Scientist: The target is a methyltransferase from Actinomycetes, possibly just one domain: MDSPTWQQVNISFPDWTRAEHTALKHLAPTVFAAEDDGAITAWFHIRKRPCWRLRYLPSTDAGSQIGRLLDVLTTAGHITGWTPIVYEPEIHAFGGTEAMETAHRFFHHDSRGLLTYLRDGDQAAGGHRREISLLLCSALMRAADLDWYEQGDVWARVAAHRPLPVGRRSTARQRTAVQRLITVDADFQTCENALLARTREWARAYTTAGHELSSLTAAGALHRGLRDVLAHHVIFAWNRLGLPYATQAALAATAKDVVFGPNPTTYDKASPATTSAGAPDPAQSRR

The starting design is a 64-residue minibinder: MKIYKFLKKIYKKIMRKLNKLFFKLSDNLSEEETDKLQEKFNKINRELYKGLMKIKEIEEKIKS

Predicted structure:
């Protein structure tokens, strides 16, 4: 019994600064149509300069349907070309085989939800992507049954993978703005915020993934620590979203500092795993 | 686990209210004043969380 195999193409754009605009106008309609027509059953994207990487499950043996559509875009000059690449899922990073299936469903719905949101929005909607992503990633963590300090530990793990330049620190304004977003315990289904109203289906992808990861953990079927898996999901979500590395570093560090305070020495002792005997002490002073 | 779960719900409600109060009080503060206020709110949260975890520990010992 053979399952369809994930395919990958790396798509090159003539102007990286306009790659999202080109992708929304020409690539997203192609991929949406392929999904809606049943030519592909799942897909997601990752943004890695100078390419968008498109990963998909074809319904037929001939993955050439996507290649043929991309050749049309190449001939029209919308993309400079595409290259088939072997996709190797990061099974261990996402917590094992069952968790990788959760991840692929989540990536699919996140990619479609994001590109739909950007297509339907005005220019200001794209300007809110950082804020929406903090809301969505926080919802993912809450759906995975993390408390406030466990969520902070996830942000710290993201920050470890995306370190700030030496000497850079979060500001009080950044911390207050991020705190406002990551403390929202909004029900996305009933939220009256106009920004969140347009994101209900997209937000459901995040809460569903969080619930599934919690269930896998409870069943003993998650083969990497839940907080490491969640940190990897945050990074992947930001790479789908197209956040620059420096932005990812600033957001993760700021979110960590909201939870643990901006003093780096107290954080090294403050992780929820190390604070079971007592709350973090922000000053490591002698007493 | 029944006492811990109940208190956890109350803790979440208190945290929501404390966050709303923080934003109301900080709205026109300087960065220095906001940091001092944040430190006070973080201390309150830490003490509430420590208490909640102590109740969890006690309840687990009673059931063993």
């Amino acid at each position: 019994m053979d399952s369809p195999t994930w395919q990958q193409v790396n798509i090159s754009f003539p102007d990286w600064t306009r790659a999202e605009h080109t992708a929304l106008k020409h690539l997203a309609p192609t991929v949406f149509a392929a999904e809606d027509d049943g030519a592909i059953t799942a897909w997601f994207h990752i943004r890695k300069r100078p390419c968008w990487r498109l990963r998909y499950l074809p319904s037929t043996d001939a993955g050439s349907q996507i290649g043929r559509l991309l050749d049309v875009l190449t001939t029209a000059g919308h993309i400079t070309g595409w290259t088939p690449i072997v996709y190797e899922p990061e099974i261990h990073a996402f917590g094992g085989t069952e968790a990788m299936e959760t991840a692929h469903r989540f990536f699919h719905h996140d990619s479609r939800g994001l590109l739909t949101y950007l297509r339907d929005g005005d220019q200001a909607a794209g300007g809110h992507r950082r804020e929406i992503s903090l809301l969505l990633c926080s919802a993912l963590m809450r759906a995975a049954d993390l408390d406030w300090y466990e969520q902070g530990d996830v942000w710290a793990r993201v920050a470890a993978h995306r370190p700030l330049p030496v000497g850079r620190r979060s500001t009080a304004r950044q911390r207050t703005a991020v705190q406002r977003l990551i403390t929202v315990d909004a029900d996305f289904q009933t939220c009256e915020n106009a920004l969140l109203a347009r994101t209900r289906e997209w937000a459901r992808a995040y809460t569903t993934a969080g619930h599934e990861l919690s269930s896998l953990t409870a069943a003993g079927a998650l083969h990497r620590g839940l907080r490491d898996v969640l940190a990897h999901h945050v990074i992947f979500a930001w790479n789908r979203l197209g956040l620059p590395y420096a932005t990812q570093a600033a957001l993760a560090a700021t979110a960590k500092d909201v939870v643990f305070g901006p003093n780096p020495t107290t954080y090294d002792k403050a992780s929820p795993a190390t604070t079971s005997a007592g709350a973090p002490d922000p000053a490591q002073s002698r007493r | 686990m029944k006492i811990y779960k109940f208190l956890k719900k109350i803790y979440k409600k208190i945290m929501r209210k404390l966050n709303k109060l923080f934003f109301k009080l900080s709205d026109n503060l300087s960065e220095e004043e906001t940091d001092k206020l944040q430190e006070k709110f973080n201390k309150i949260n830490r003490e509430l969380y420590k208490g909640l975890m102590k109740i969890k520990e006690i309840e687990e010992k009673i059931k063993s």

Where do they meet?

Colleague: On binder helix 1, Asn19, Phe22 and Phe23 cover the target's Thr176, Gln179, Arg180 and Thr183, while Arg16 pairs with target Asp185. On helix 2, Glu31 and Asp35 meet target Ala172 and Arg175, while Asn45 and Tyr49 face the patch around target Asp147 and Tyr149. All structures and binding effects here are computed predictions, not laboratory measurements.

Scientist: Binder Phe23 rests against target Thr176, Gln179 and Arg180. Is it fair to say F23V outperforms the starting design?

Colleague: No, it is predicted to underperform, and no reliable pose emerges. Valine may be too short for this patch, and its branching suits helices poorly.

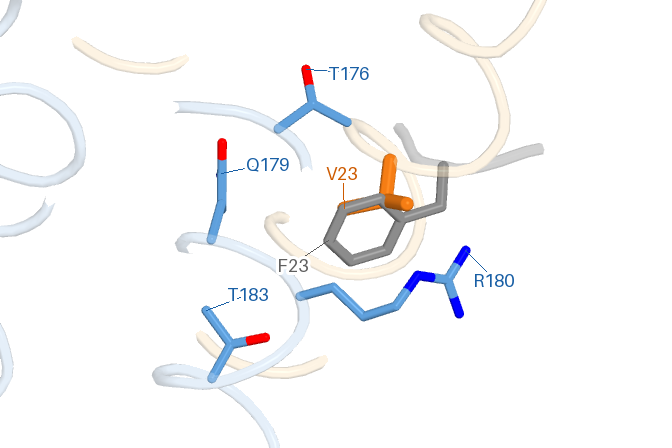
F23V, with the old side chain gray, the new one orange, and target Thr176, Gln179, Arg180 and Thr183 blue. These views use one predicted model apiece and draw its polar contacts as dashes; the text follows the consensus of the predictions, so the two can differ.

Scientist: Binder Asn19 hydrogen-bonds to target Gln179, Asn45 does so to target Tyr149, and Arg46 grazes target Tyr149 and Phe260. Where does a mutant with N19Y, N45W and R46L stand?

Colleague: Far behind the start in predicted binding, with no dependable placement. Replacing small hydrogen-bonding groups with bulky rings could hurt, but no single mutation can be blamed.

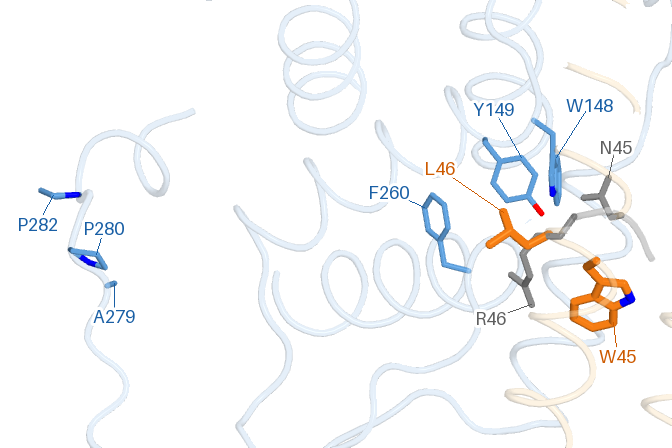
R46L and N45W with target Trp148, Tyr149 and Phe260.

Scientist: If the start acquires only N45W, replacing that partner of target Tyr149, which way does binding move?

Colleague: Probably nowhere; the prediction stays flat. The binder shifts, its tryptophan skims target Tyr149 and Gln179, and its Thr34 meets target Ala172. The triple mutant's loss therefore probably involves its other mutations.

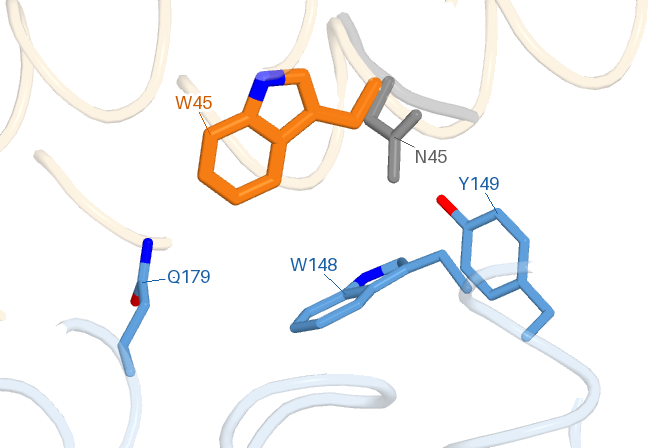
N45W with target Trp148, Tyr149 and Gln179.

Scientist: Does F23Y, adding a hydroxyl to the ring against target Thr176, Gln179 and Arg180, improve binding?

Colleague: No, predicted binding is much worse, and the pose is uncertain. The hydroxyl may lack room or a hydrogen-bond partner.

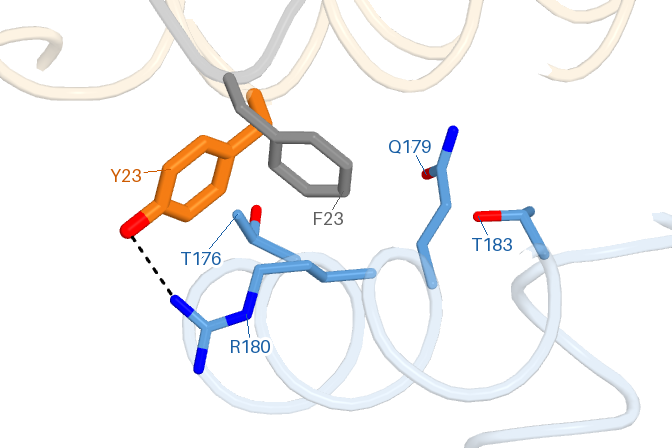
F23Y with target Thr176, Gln179 and Arg180.

Scientist: Binder Asp35 forms a salt bridge with target Arg175. Does D35M give better affinity?

Colleague: No, far poorer predicted affinity, without a trustworthy pose. Neutral methionine cannot replace the charge pair, which plausibly anchors helix 2.

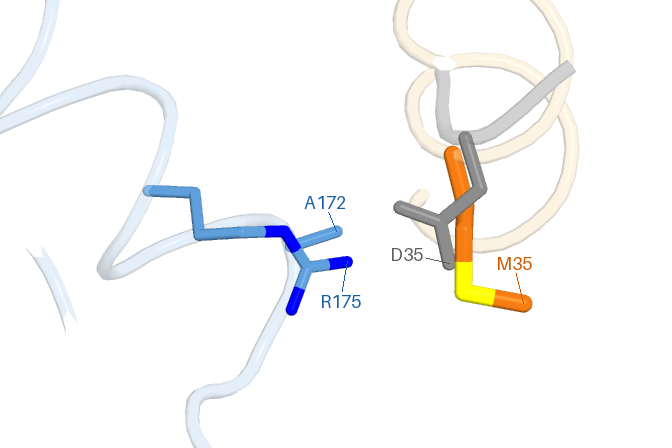
D35M with target Ala172 and Arg175.

Scientist: F23L puts an aliphatic chain in place of the ring on target Thr176, Gln179 and Arg180. Which binds more tightly, mutant or start?

Colleague: The mutant, by a wide predicted margin, so it becomes the current lead. Leucine touches the same residues. Binder Lys8 and Tyr11 gain packing against target Asp147, and Lys8 pairs with target Glu150, though binder Asn45 loses its hydrogen bond. Leucine may offer more reach than valine and an easier fit than either ring, letting helix 1 settle.

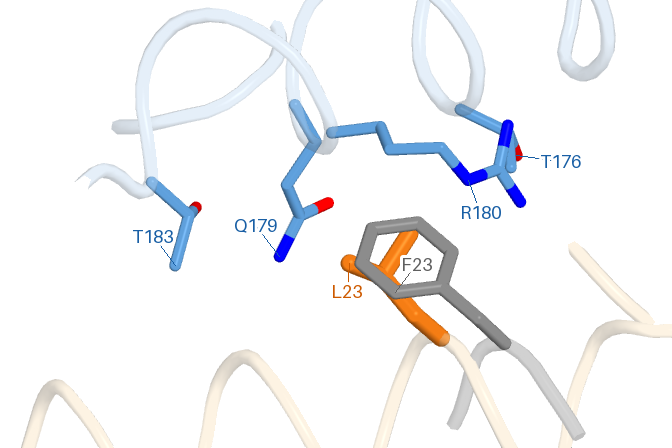
F23L with target Thr176, Gln179 and Arg180.

Scientist: In that lead, binder Thr34 touches target Ala172. Would you say T34I outperforms it?

Colleague: Yes, in the prediction, and it joins F23L in the current lead. Isoleucine reaches both Ala172 and Thr176 on the target, so extra nonpolar surface probably helps. Binder Asp27 also gains a salt bridge to target Arg180, and binder Glu31 lies against target Arg173.

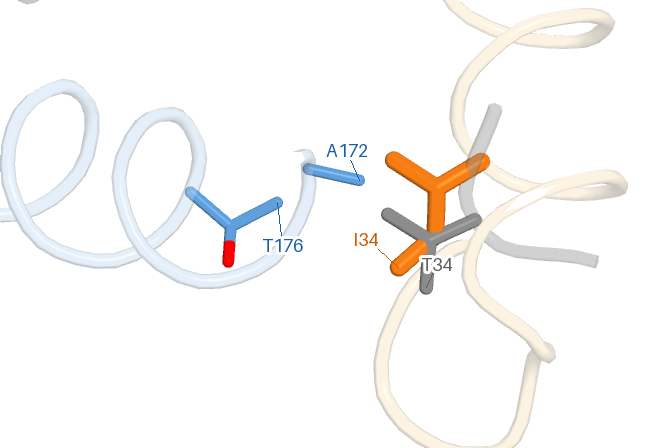
T34I with target Ala172 and Thr176.

Scientist: Binder Lys20 brushes target Thr183 and Asp185, Phe22 leans on target Gln179, and Glu39 has no lasting contact. Where do K20R, F22W and E39D together place the design?

Colleague: Far behind the current lead, as modelled. Arg20 pairs with target Asp185, Trp22 hydrogen-bonds to target Gln179, and Asp39 skims the loop around target Pro262. But binder Lys12 loses its bond to the backbone of target Asp145, and binder Glu31 and Ile34 lose some packing. Those losses may outweigh the gains.

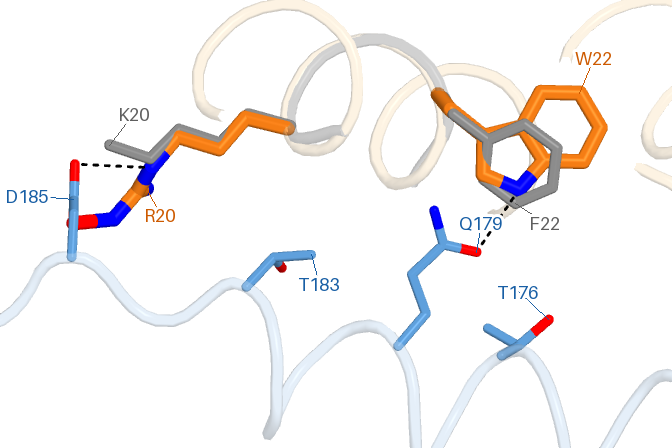
F22W and K20R with target Gln179, Thr183 and Asp185.

Scientist: Binder Glu47 makes no consistent target contact. If the current lead acquires E47K, where does binding go?

Colleague: It is expected to stay flat. Lysine finds no partner either, which probably explains why the charge reversal is tolerated. The lead is unchanged.

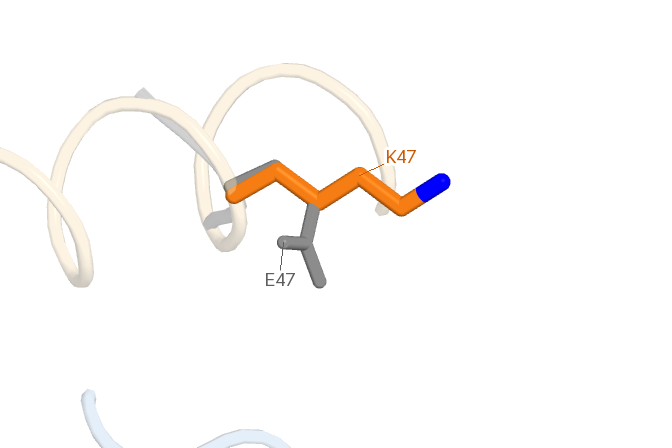
E47K, with no target residue close enough to draw.

Scientist: Binder Arg16 and Asp27 pair with target Asp185 and Arg180, while Tyr49 hydrogen-bonds to target Asp147 and touches target Tyr149. Do R16Q, D27E and Y49V improve binding?

Colleague: No, predicted binding stays about the same, so they are not kept. Both salt bridges go, valine touches only target Tyr149, and binder Glu31 and Ile34 lose some packing. New contacts may compensate: binder Lys8 pairs with target Asp147, and binder Tyr11 engages target Trp148 and the Tyr149 backbone.

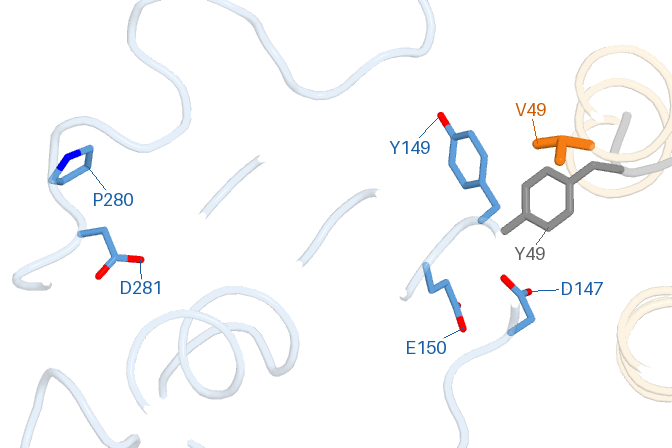
Y49V with target Asp147, Tyr149 and Glu150.

Scientist: Binder Lys12 holds target Asp145 by a salt bridge and a backbone hydrogen bond, and lies against target Asp147. Does K12R give better affinity than the current lead has?

Colleague: No, much poorer computed affinity. Arginine merely brushes target Arg142. Binder Lys8 also loses target Glu150, and binder Tyr11 loses its packing with target Tyr149. The charge is unchanged, so lysine's shape seems to matter.

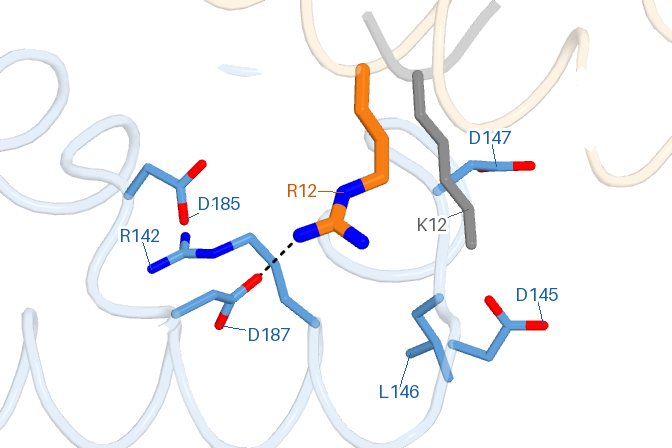
K12R with target Arg142, Asp145 and Asp147.

Scientist: Binder Tyr11 covers target Asp147 and Tyr149, Phe22 meets target Gln179, and Glu39 has no regular partner. Which binds more tightly, the current lead or a mutant with Y11H, F22Y and E39I?

Colleague: The lead, by a large predicted margin. Tyr22 still meets target Gln179, but His11 and Ile39 make no stable contact, and binder Lys8, Lys12 and Asn19 lose interactions. Losing the Tyr11 packing is a plausible cause, though it is not isolated.

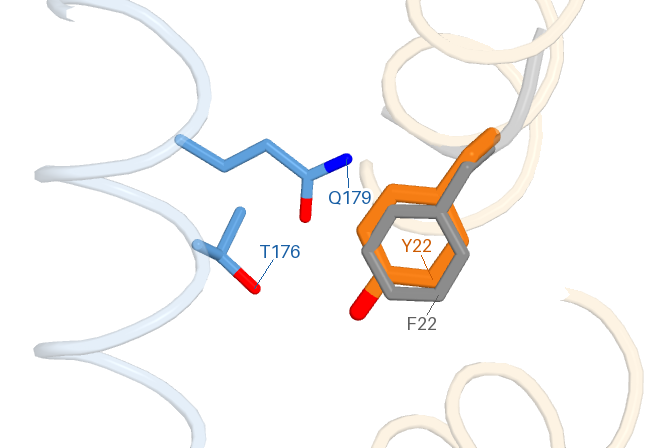
F22Y with target Thr176 and Gln179.

Scientist: Binder Glu31 hydrogen-bonds to the backbone of target Ala172 and pairs with target Arg173. Is it fair to say E31H outperforms the current lead?

Colleague: No, it is predicted to underperform badly. Histidine keeps only the packing against target Ala172, and binder Ile34 leaves target Thr176. This spot probably needs the negative charge.

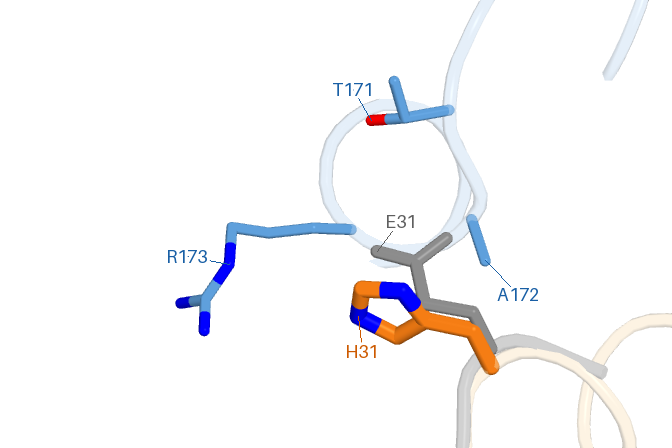
E31H with target Thr171, Ala172 and Arg173.

Scientist: Binder Asn19 sits against target Trp148 and Thr183 and hydrogen-bonds to target Gln179. Where does N19M stand?

Colleague: Far behind the current lead in the prediction. Methionine keeps the packing but loses the hydrogen bond, and binder Lys8 loses its hold on target Asp145, Asp147 and Glu150. The amide may help position the whole helix.

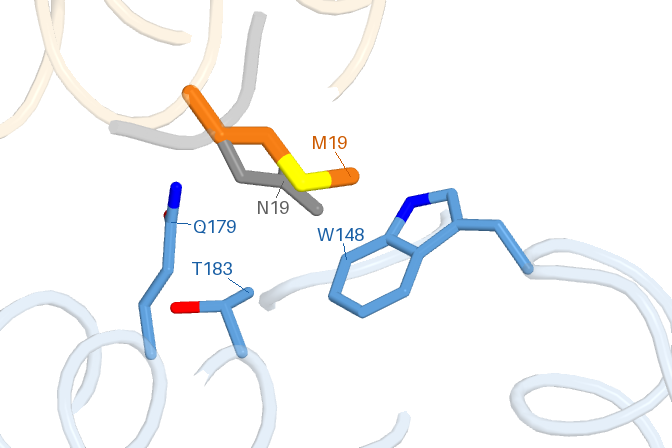
N19M with target Trp148, Gln179 and Thr183.

Scientist: Binder Lys9 and Phe41 have no persistent contacts, and Ser26 just reaches target Thr176. With K9E, S26A and F41K, which way does binding move?

Colleague: Upward, the model predicts, and this mutant becomes the current lead. Lys41 hydrogen-bonds to target Gln179, Ala26 still grazes target Thr176, and Glu9 sits near the like charge of target Asp145. The pose shifts, adding contacts for binder Tyr11 and Asn19 while costing binder Lys12, Ile34 and Gln38 some of theirs. Richer bonding around target Gln179 may explain the gain, but the mutations' effects cannot be separated.

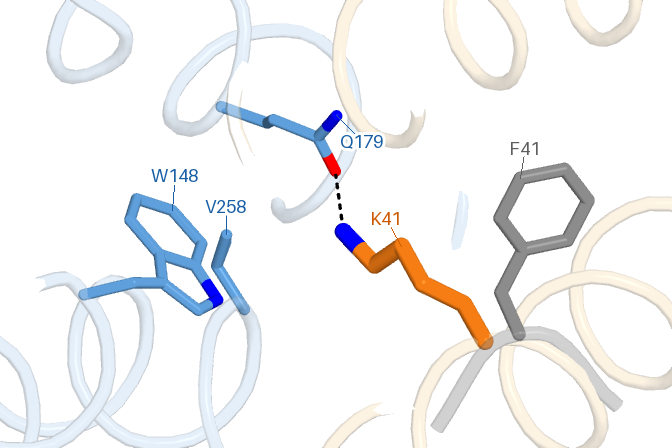
F41K with target Trp148, Gln179 and Val258.

Scientist: Binder Lys8 engages target Asp145, Asp147 and Glu150, Lys41 bonds to target Gln179, and Leu52 skims target Asp147. Do K8A, K41R and L52F give better affinity?

Colleague: No, far poorer predicted affinity, with no convincing pose. Removing lysine from that acidic patch is a reasonable suspect, though either larger side chain could contribute.

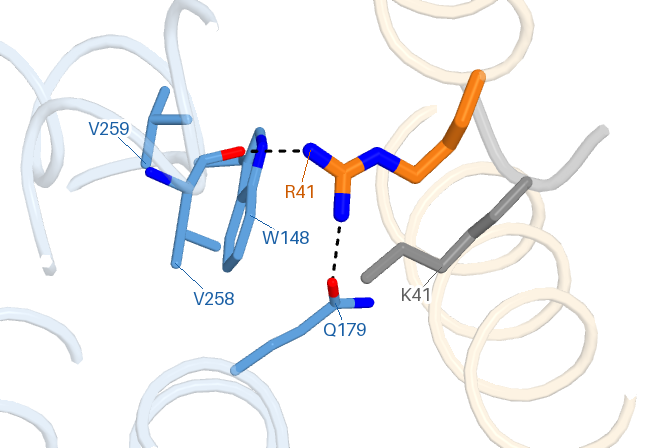
K41R with target Trp148, Gln179, Val258 and Val259.

Scientist: Which design comes out best overall?

Colleague: The one carrying K9E, F23L, S26A, T34I and F41K, predicted to bind far better than the start: MKIYKFLKEIYKKIMRKLNKLFLKLADNLSEEEIDKLQEKKNKINRELYKGLMKIKEIEEKIKS

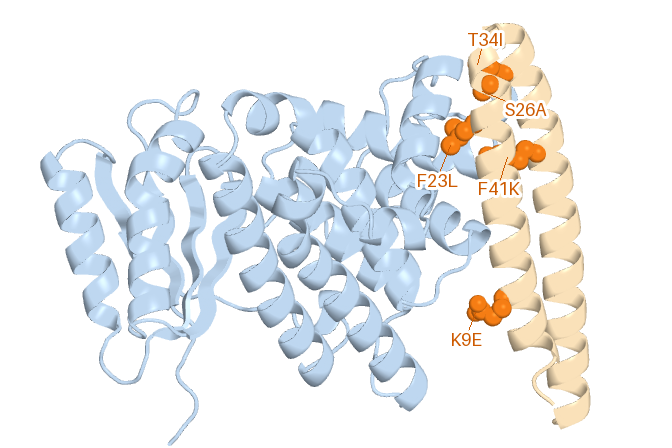
The whole final complex, with the target pale blue, the binder pale orange, and side chains that differ from the start as orange spheres.

Scientist: So what does this target want from a binder?

Colleague: The predictions favor medium-sized aliphatic side chains against the target helix spanning Ala172 to Arg180: leucine at binder position 23 and isoleucine at 34. They also favor matched charges, with binder Glu31 and Asp35 facing target Arg173 and Arg175, and binder Lys12 and probably Lys8 facing the acidic patch of target Asp145, Asp147 and Glu150. Target Gln179 seems to want hydrogen-bond partners, namely binder Asn19 and perhaps Lys41. Binder Tyr11 looks useful over target Trp148 and Tyr149, although it only changes alongside other positions.

Binder positions 45 and 47 appear tolerant, as do 16, 27 and 49 when changed together. The predictions argue against valine or an aromatic ring at 23, removing the acid at 31 or 35, methionine at 19, and even the seemingly conservative arginine at 12.